A binder for bacterial large ribosomal subunit protein uL23 faced a problem of mixed chemistry. The site combined aliphatic and aromatic side chains with acidic and basic ones, so a partner had to cover nonpolar surface without stranding the charges beside it. All structures and binding outcomes described here came from a predictive model, and none was measured experimentally.

Target sequence: MKDARDIIIRPLISEKSSDLMEDSKYTFVVSGKANKIEIKRALEEIFEVKVEAVNTINYKGKRKRLGRYPEGKQPSWKKAVITLAEGSKPIELFENR

Starting binder sequence: HEEEEEELRRMLRIIRPIIAFTLAMAPVIAQRPGGSIEEIIDIIEEALRVIERIIRRYEERNQ

Backbone model:
């Protein structure tokens, strides 16, 4: 298994992902090679939370007006939206505990 | 003036989780092999841009 910190690359912070936090959903940029099981275990290990679901989405960057021909670049990373289980603590640092 | 306080509280309720989540990730990135301060700064700047847009929307409603 890959190290948890190699799987979870960075948080994805946007107005949309911030709205999802109210629903206990957190969004990350993860390794393109990671599967949902690896993502779930990595997050549970790092943040000591309980993950109920992981949804991965291929991220392709901004939309192009000229989608008829290839742009020549595509990211090799995934967007992962995770859902915390009932009773899990949030992913946050403010309470020190 | 009560309505202004309620709008401010709502704004802070949206912003606080953004900050909390960003800060929770900082040690993860710092402990990673090859992790860098530049990555942490980039993530903070990304969070600040979202916060600025939220503040701008608050200001527009109160103008």

The 63-residue minibinder consisted of two helices joined by a loop. Each design was made from, and compared with, the best one so far, called the incumbent. Mutations always refer to the binder.

## Design 1: V50A

V50A shortened a second-helix valine that rested on target I13, S14 and E15. Predicted binding was unchanged, and the starting design remained the incumbent. The alanine only grazed target I13 and S18, but the binder shifted and its first helix found new contacts with target M21, E22 and Y26, which may have offset the loss.

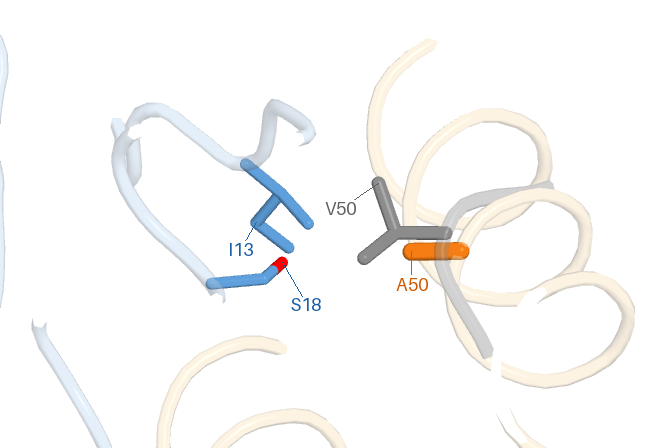
V50A near target I13 and S18, with the old binder laid onto the new pose; in close-ups the old side chain is gray, the new one orange and target residues blue. Throughout, dashed lines are the polar contacts of just the one model drawn; the discussion ignores those that don't recur across predictions.

## Design 2: R32L and V50I

R32L replaced a loop arginine that lay against target I9 and hydrogen-bonded to the backbone of I8 and I9, while V50I enlarged the valine on target I13, S14 and E15. The pair was predicted to diminish binding and was dropped. No reliable pose emerged, so lost hydrogen bonds and crowding at position 50 both remained possible causes.

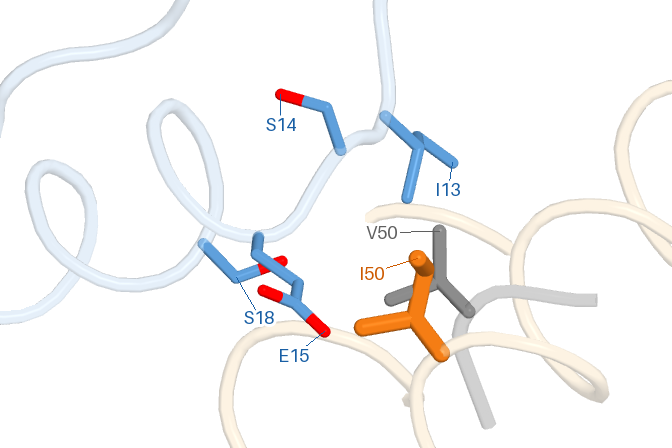
V50I with target I13, S14, E15 and S18.

## Design 3: A24W and E46I

A24W put tryptophan in place of a first-helix alanine touching target E92, and E46I replaced the second-helix glutamate paired with target R10. Predicted binding was greatly reduced, and neither was kept. The model could not place the binder with confidence. The indole may not have fitted, or the salt bridge may have been needed.

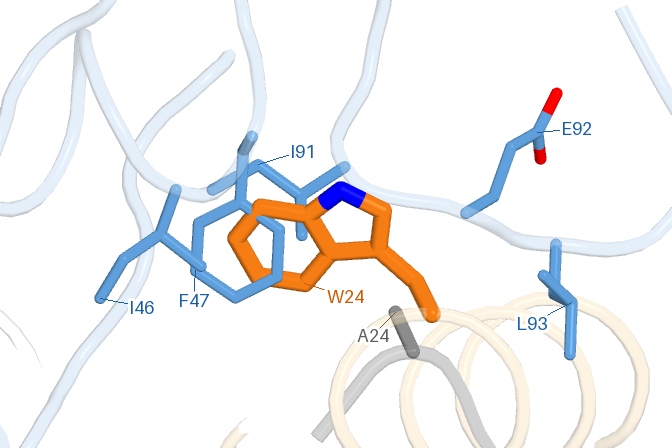
A24W laid onto the earlier pose, among target I46, F47, I91, E92 and L93.

## Design 4: A20S

A20S added a hydroxyl to a first-helix alanine lying against target E92 and F94. Predicted binding held level, and the incumbent stood. Serine kept those contacts and hydrogen-bonded to the backbone of target L93, a gain perhaps cancelled by the cost of taking a hydroxyl out of water.

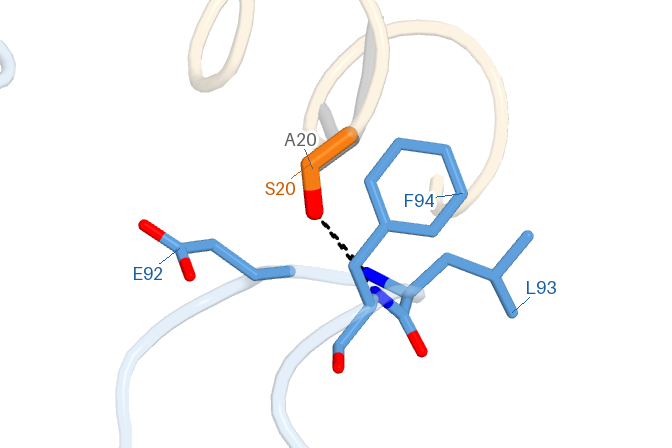
A20S beside target E92, L93 and F94.

## Design 5: A20D and R53K

A20D changed the same alanine next to target E92 and F94, and R53K replaced a second-helix arginine that formed a salt bridge with target E15. Together they left predicted binding unchanged and were not adopted. The aspartate sat near the like charge of E92, and the lysine touched E15 without bridging to it. Both pairings may have been softened by exposure to water.

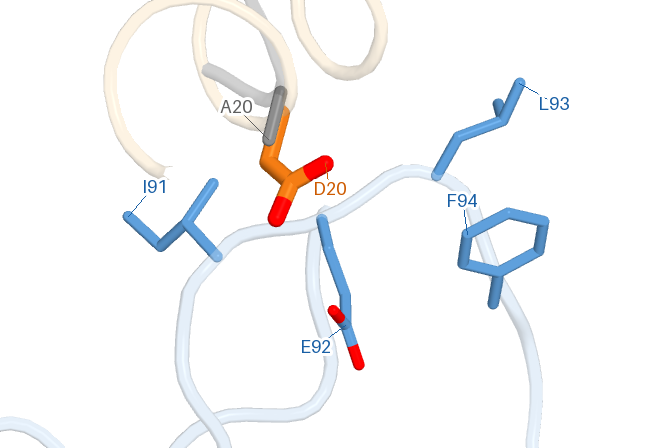
A20D with target I91, E92, L93 and F94.

## Design 6: M25I and R57H

M25I altered a first-helix methionine that reached target I8, R10, P11, F28 and F47. R57H replaced another second-helix arginine paired with target E15. Predicted binding was reduced, so the incumbent stayed. Isoleucine retained P11, F28 and F47 but lost I8 and R10, and histidine made no lasting contact. The shorter, branched isoleucine plausibly filled the hydrophobic patch less well, although this design could not separate the two effects.

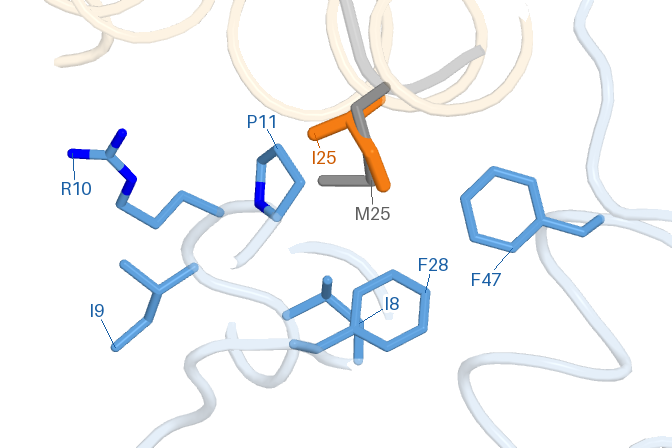
M25I among target I8, I9, R10, P11, F28 and F47.

## Design 7: A20G and I43V

A20G removed the methyl group facing target E92 and F94, and I43V trimmed a second-helix isoleucine on target R10 and P11. Predicted binding was improved, and this design became the incumbent. Glycine made a backbone-to-backbone hydrogen bond with target L93, while valine kept the isoleucine's partners. A closer approach of the main chains may have helped, but neither mutation was tested alone.

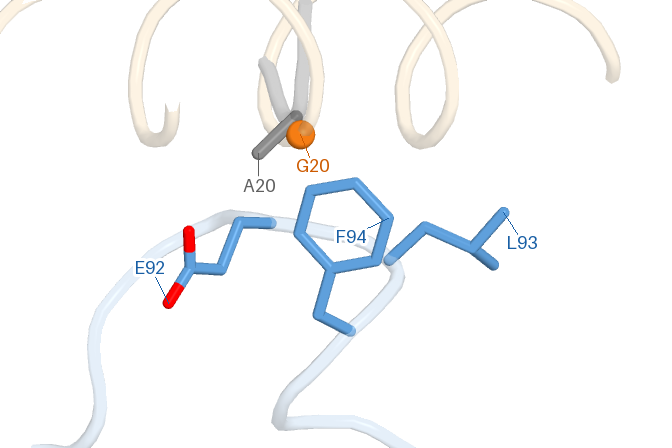
A20G beside target E92, L93 and F94.

## Design 8: V28T

V28T exchanged a methyl for a hydroxyl on a first-helix valine nestled against target I46 and F47. The mutation was predicted to diminish binding and was discarded. Threonine merely brushed target R5, I8, I46 and F47. Since it resembles valine in shape, its polarity was the likely liability on this greasy surface.

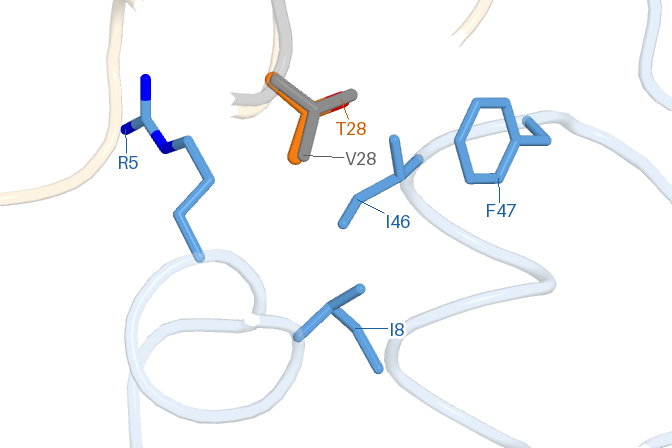
V28T with target R5, I8, I46 and F47.

## Design 9: P17L

P17L replaced a first-helix proline in faint contact with target M21 and E92. It was predicted to boost binding and was carried forward. Leucine settled against target M21 and E22, and E22 also gained a salt bridge from binder R13 and a contact from binder I14. Added packing may have contributed, as may the restoration of a backbone NH within the helix.

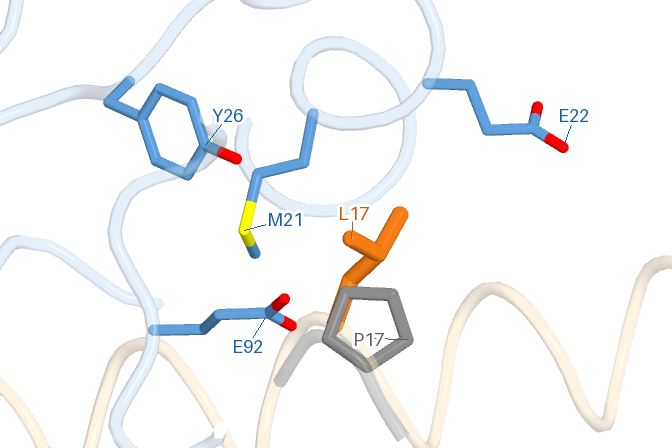
P17L near target M21, E22, Y26 and E92.

## Design 10: V28P

V28P introduced proline where valine now touched target I8, I46 and F47. Predicted binding fell sharply, and valine was retained. No dependable pose was found. Proline probably distorted the helix and withdrew a well-fitted hydrophobic side chain.

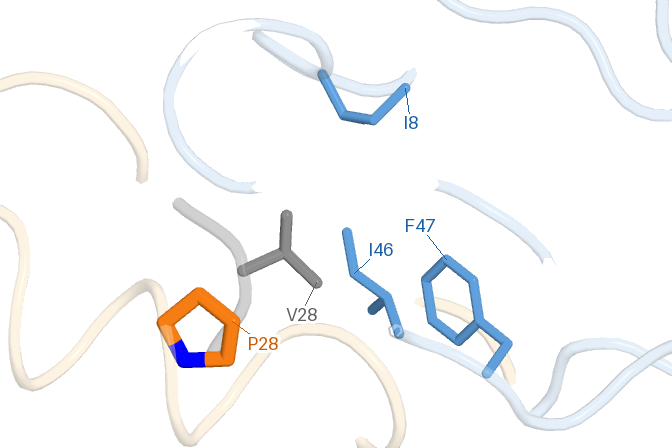
V28P laid onto the earlier pose, near target I8, I46 and F47.

## Design 11: L17S

L17S put a small polar residue in place of the leucine on target M21 and E22. With predicted binding unchanged, leucine stayed. Serine still touched M21 and hydrogen-bonded to target E92. Either that bond compensated for lost packing, or the earlier gain owed more to removing proline than to adding leucine.

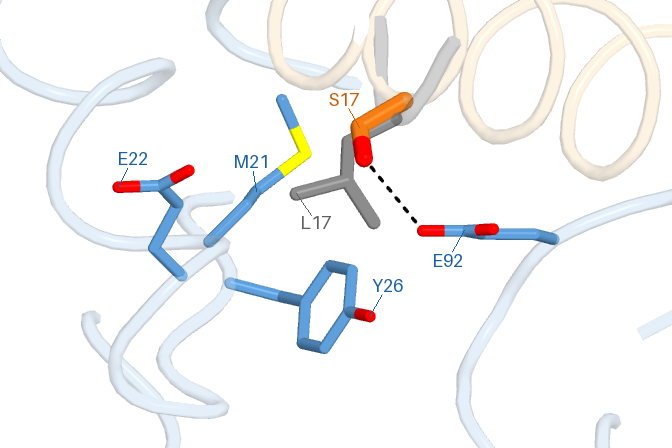
L17S with target M21, E22, Y26 and E92.

## Design 12: R57Y

R57Y replaced the arginine that bridged to target E15. Predicted binding was much the same, and the incumbent was kept. Tyrosine found no steady partner, so this salt bridge appeared dispensable. That pointed toward M25I as the costlier mutation in design 6, without proving it.

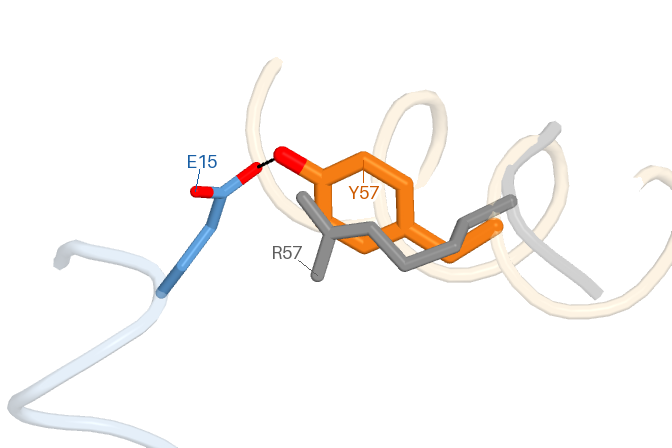
R57Y near target E15.

## Design 13: S36T

S36T added a methyl to a loop serine that had no persistent target contact. It made no appreciable difference to predicted binding and was set aside. Threonine likewise stayed clear of the target.

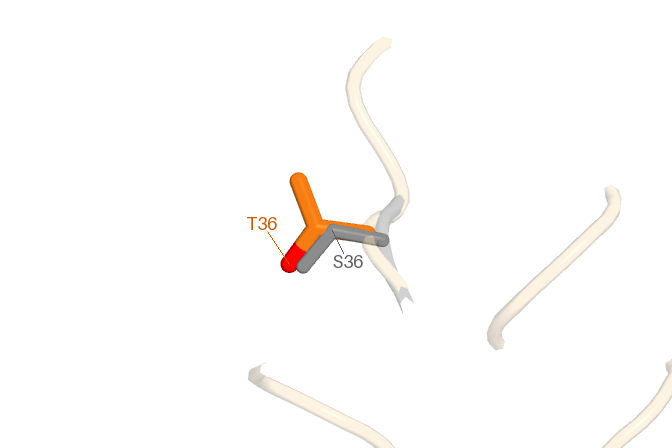
S36T, with no target residue close enough to draw.

## Design 14: N62H

N62H changed an asparagine at the end of the second helix, off the interface. Predicted binding was unchanged, as was the incumbent. Histidine made no stable contact either, which probably explained the indifference.

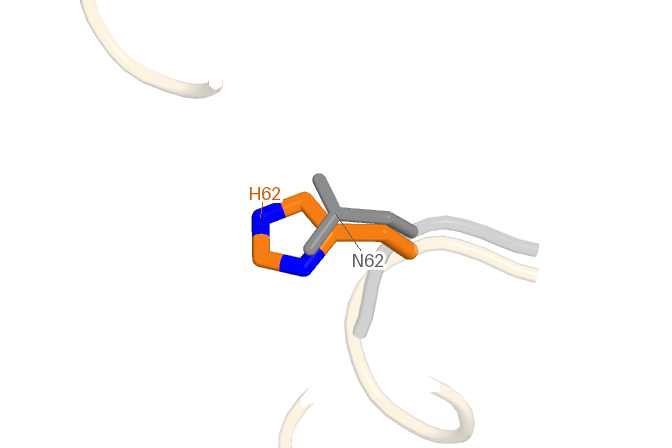
N62H, with no target residue in drawing range.

## Design 15: L17F

L17F substituted an aromatic ring for the leucine against target M21 and E22. Predicted binding was greatly reduced, and the mutation was rejected. Phenylalanine touched both residues and target E92, but binder I14 lost target E22 and binder R53 lost target E15. Where leucine and serine had fitted, a large rigid ring may have disturbed the seating of the helices.

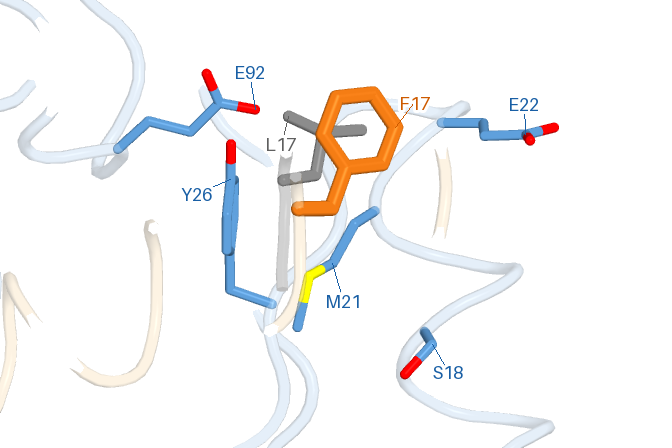
L17F among target S18, M21, E22, Y26 and E92.

## Design 16: E38G

E38G removed a second-helix glutamate side chain with no consistent target partner. The incumbent stood, since predicted binding did not move appreciably. Glycine made no contact either, and any cost to the helix was apparently small.

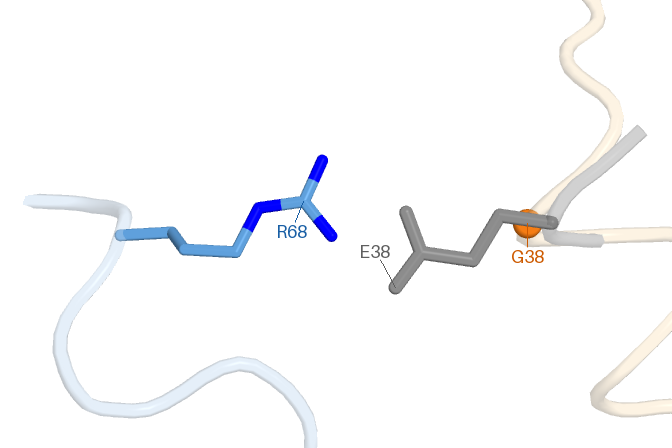
E38G with target R68.

## Design 17: E2P

E2P replaced a glutamate at the start of the first helix that had no steady hold on the target. Predicted binding was improved, making this the new incumbent. Proline also lacked a target partner, so the contacts did not explain the gain. It is, however, well tolerated in a helix's first turn, where no backbone NH is needed for helical hydrogen bonding.

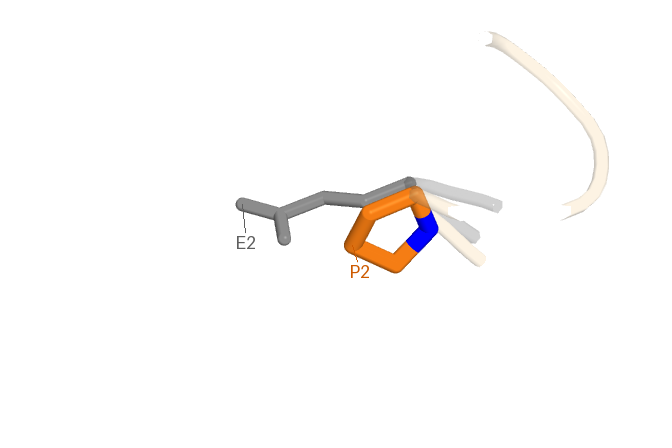
E2P, with no target residue near enough to draw.

## Design 18: I29D

I29D placed a carboxylate where a first-helix isoleucine had leaned on target R10. It was predicted to diminish binding severely and was not kept. Aspartate formed no lasting contact, even with that arginine. The pose shifted, and binder R10 left target E22 for target S18. Nonpolar packing at position 29 had probably helped to hold the helix in place.

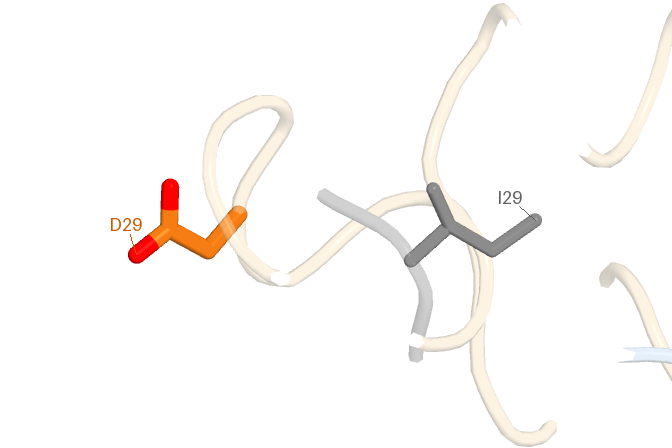
I29D with the old binder laid onto the new pose and no target residue close enough to draw.

## Design 19: P27R

P27R replaced a first-helix proline that made no regular target contact. Predicted binding was unchanged, and the proline remained. Arginine lay against target L93 and binder F21 gained a backbone hydrogen bond to target I91, but binder V28 and I29 lost target I46 and R10, respectively. These changes may have balanced out.

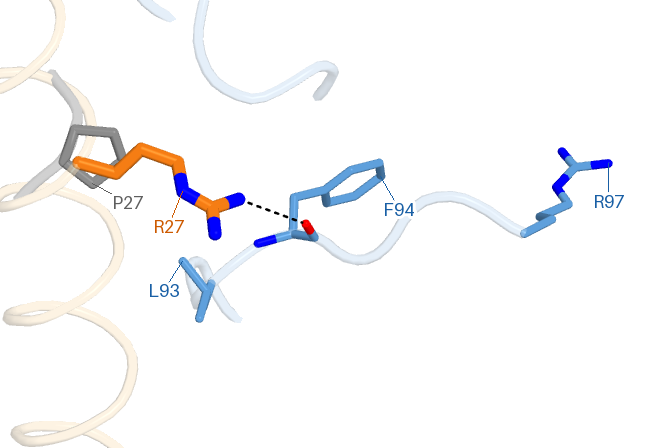
P27R near target L93, F94 and R97.

## The resulting interface

The best design overall was design 17, which carried E2P, P17L, A20G and I43V. Its predicted binding was greatly improved over the start, and its interface was modelled with confidence.

Final binder sequence: HPEEEEELRRMLRIIRLIIGFTLAMAPVIAQRPGGSIEEIIDVIEEALRVIERIIRRYEERNQ

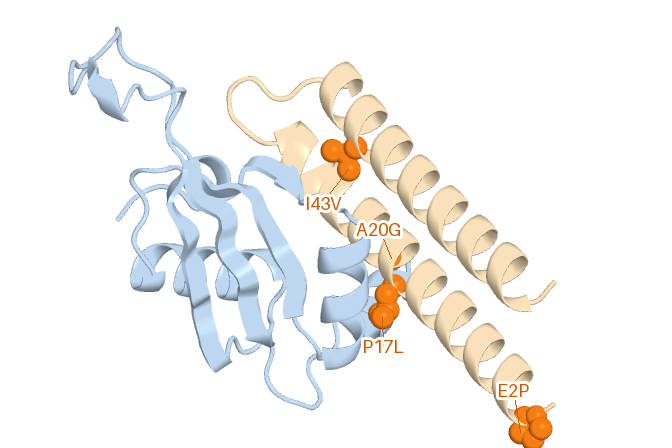
The final complex, with the target pale blue, the binder pale orange and side chains that differ from the start as orange spheres.

The predictions favored a hydrophobic first-helix face. Binder F21, never mutated, covered target P11, M21, Y26 and F28, while a long, flexible M25 reached target R10, P11, F28 and F47. Position 28 was best served by nonpolar valine against target I46 and F47, and position 29 by isoleucine against target R10. Position 17, beside target M21, accepted leucine or serine. Glycine at 20 and valine at 43 were favored as a pair.

Complementary charges bordered this core, with binder R10 paired with target D19 and E22, binder R13 with target E22, and binder E46 with target R10. Their individual worth was not isolated, whereas the salt bridges to target E15 appeared expendable.

The predictions argued against proline or phenylalanine at 17, threonine or proline at 28, and aspartate at 29. Because they came in pairs, the mutations R32L with V50I, A24W with E46I, and M25I with R57H warranted caution only as combinations. Overall, the model favored nonpolar side chains sized to the target's hydrophobic surface, with charges kept to its rim.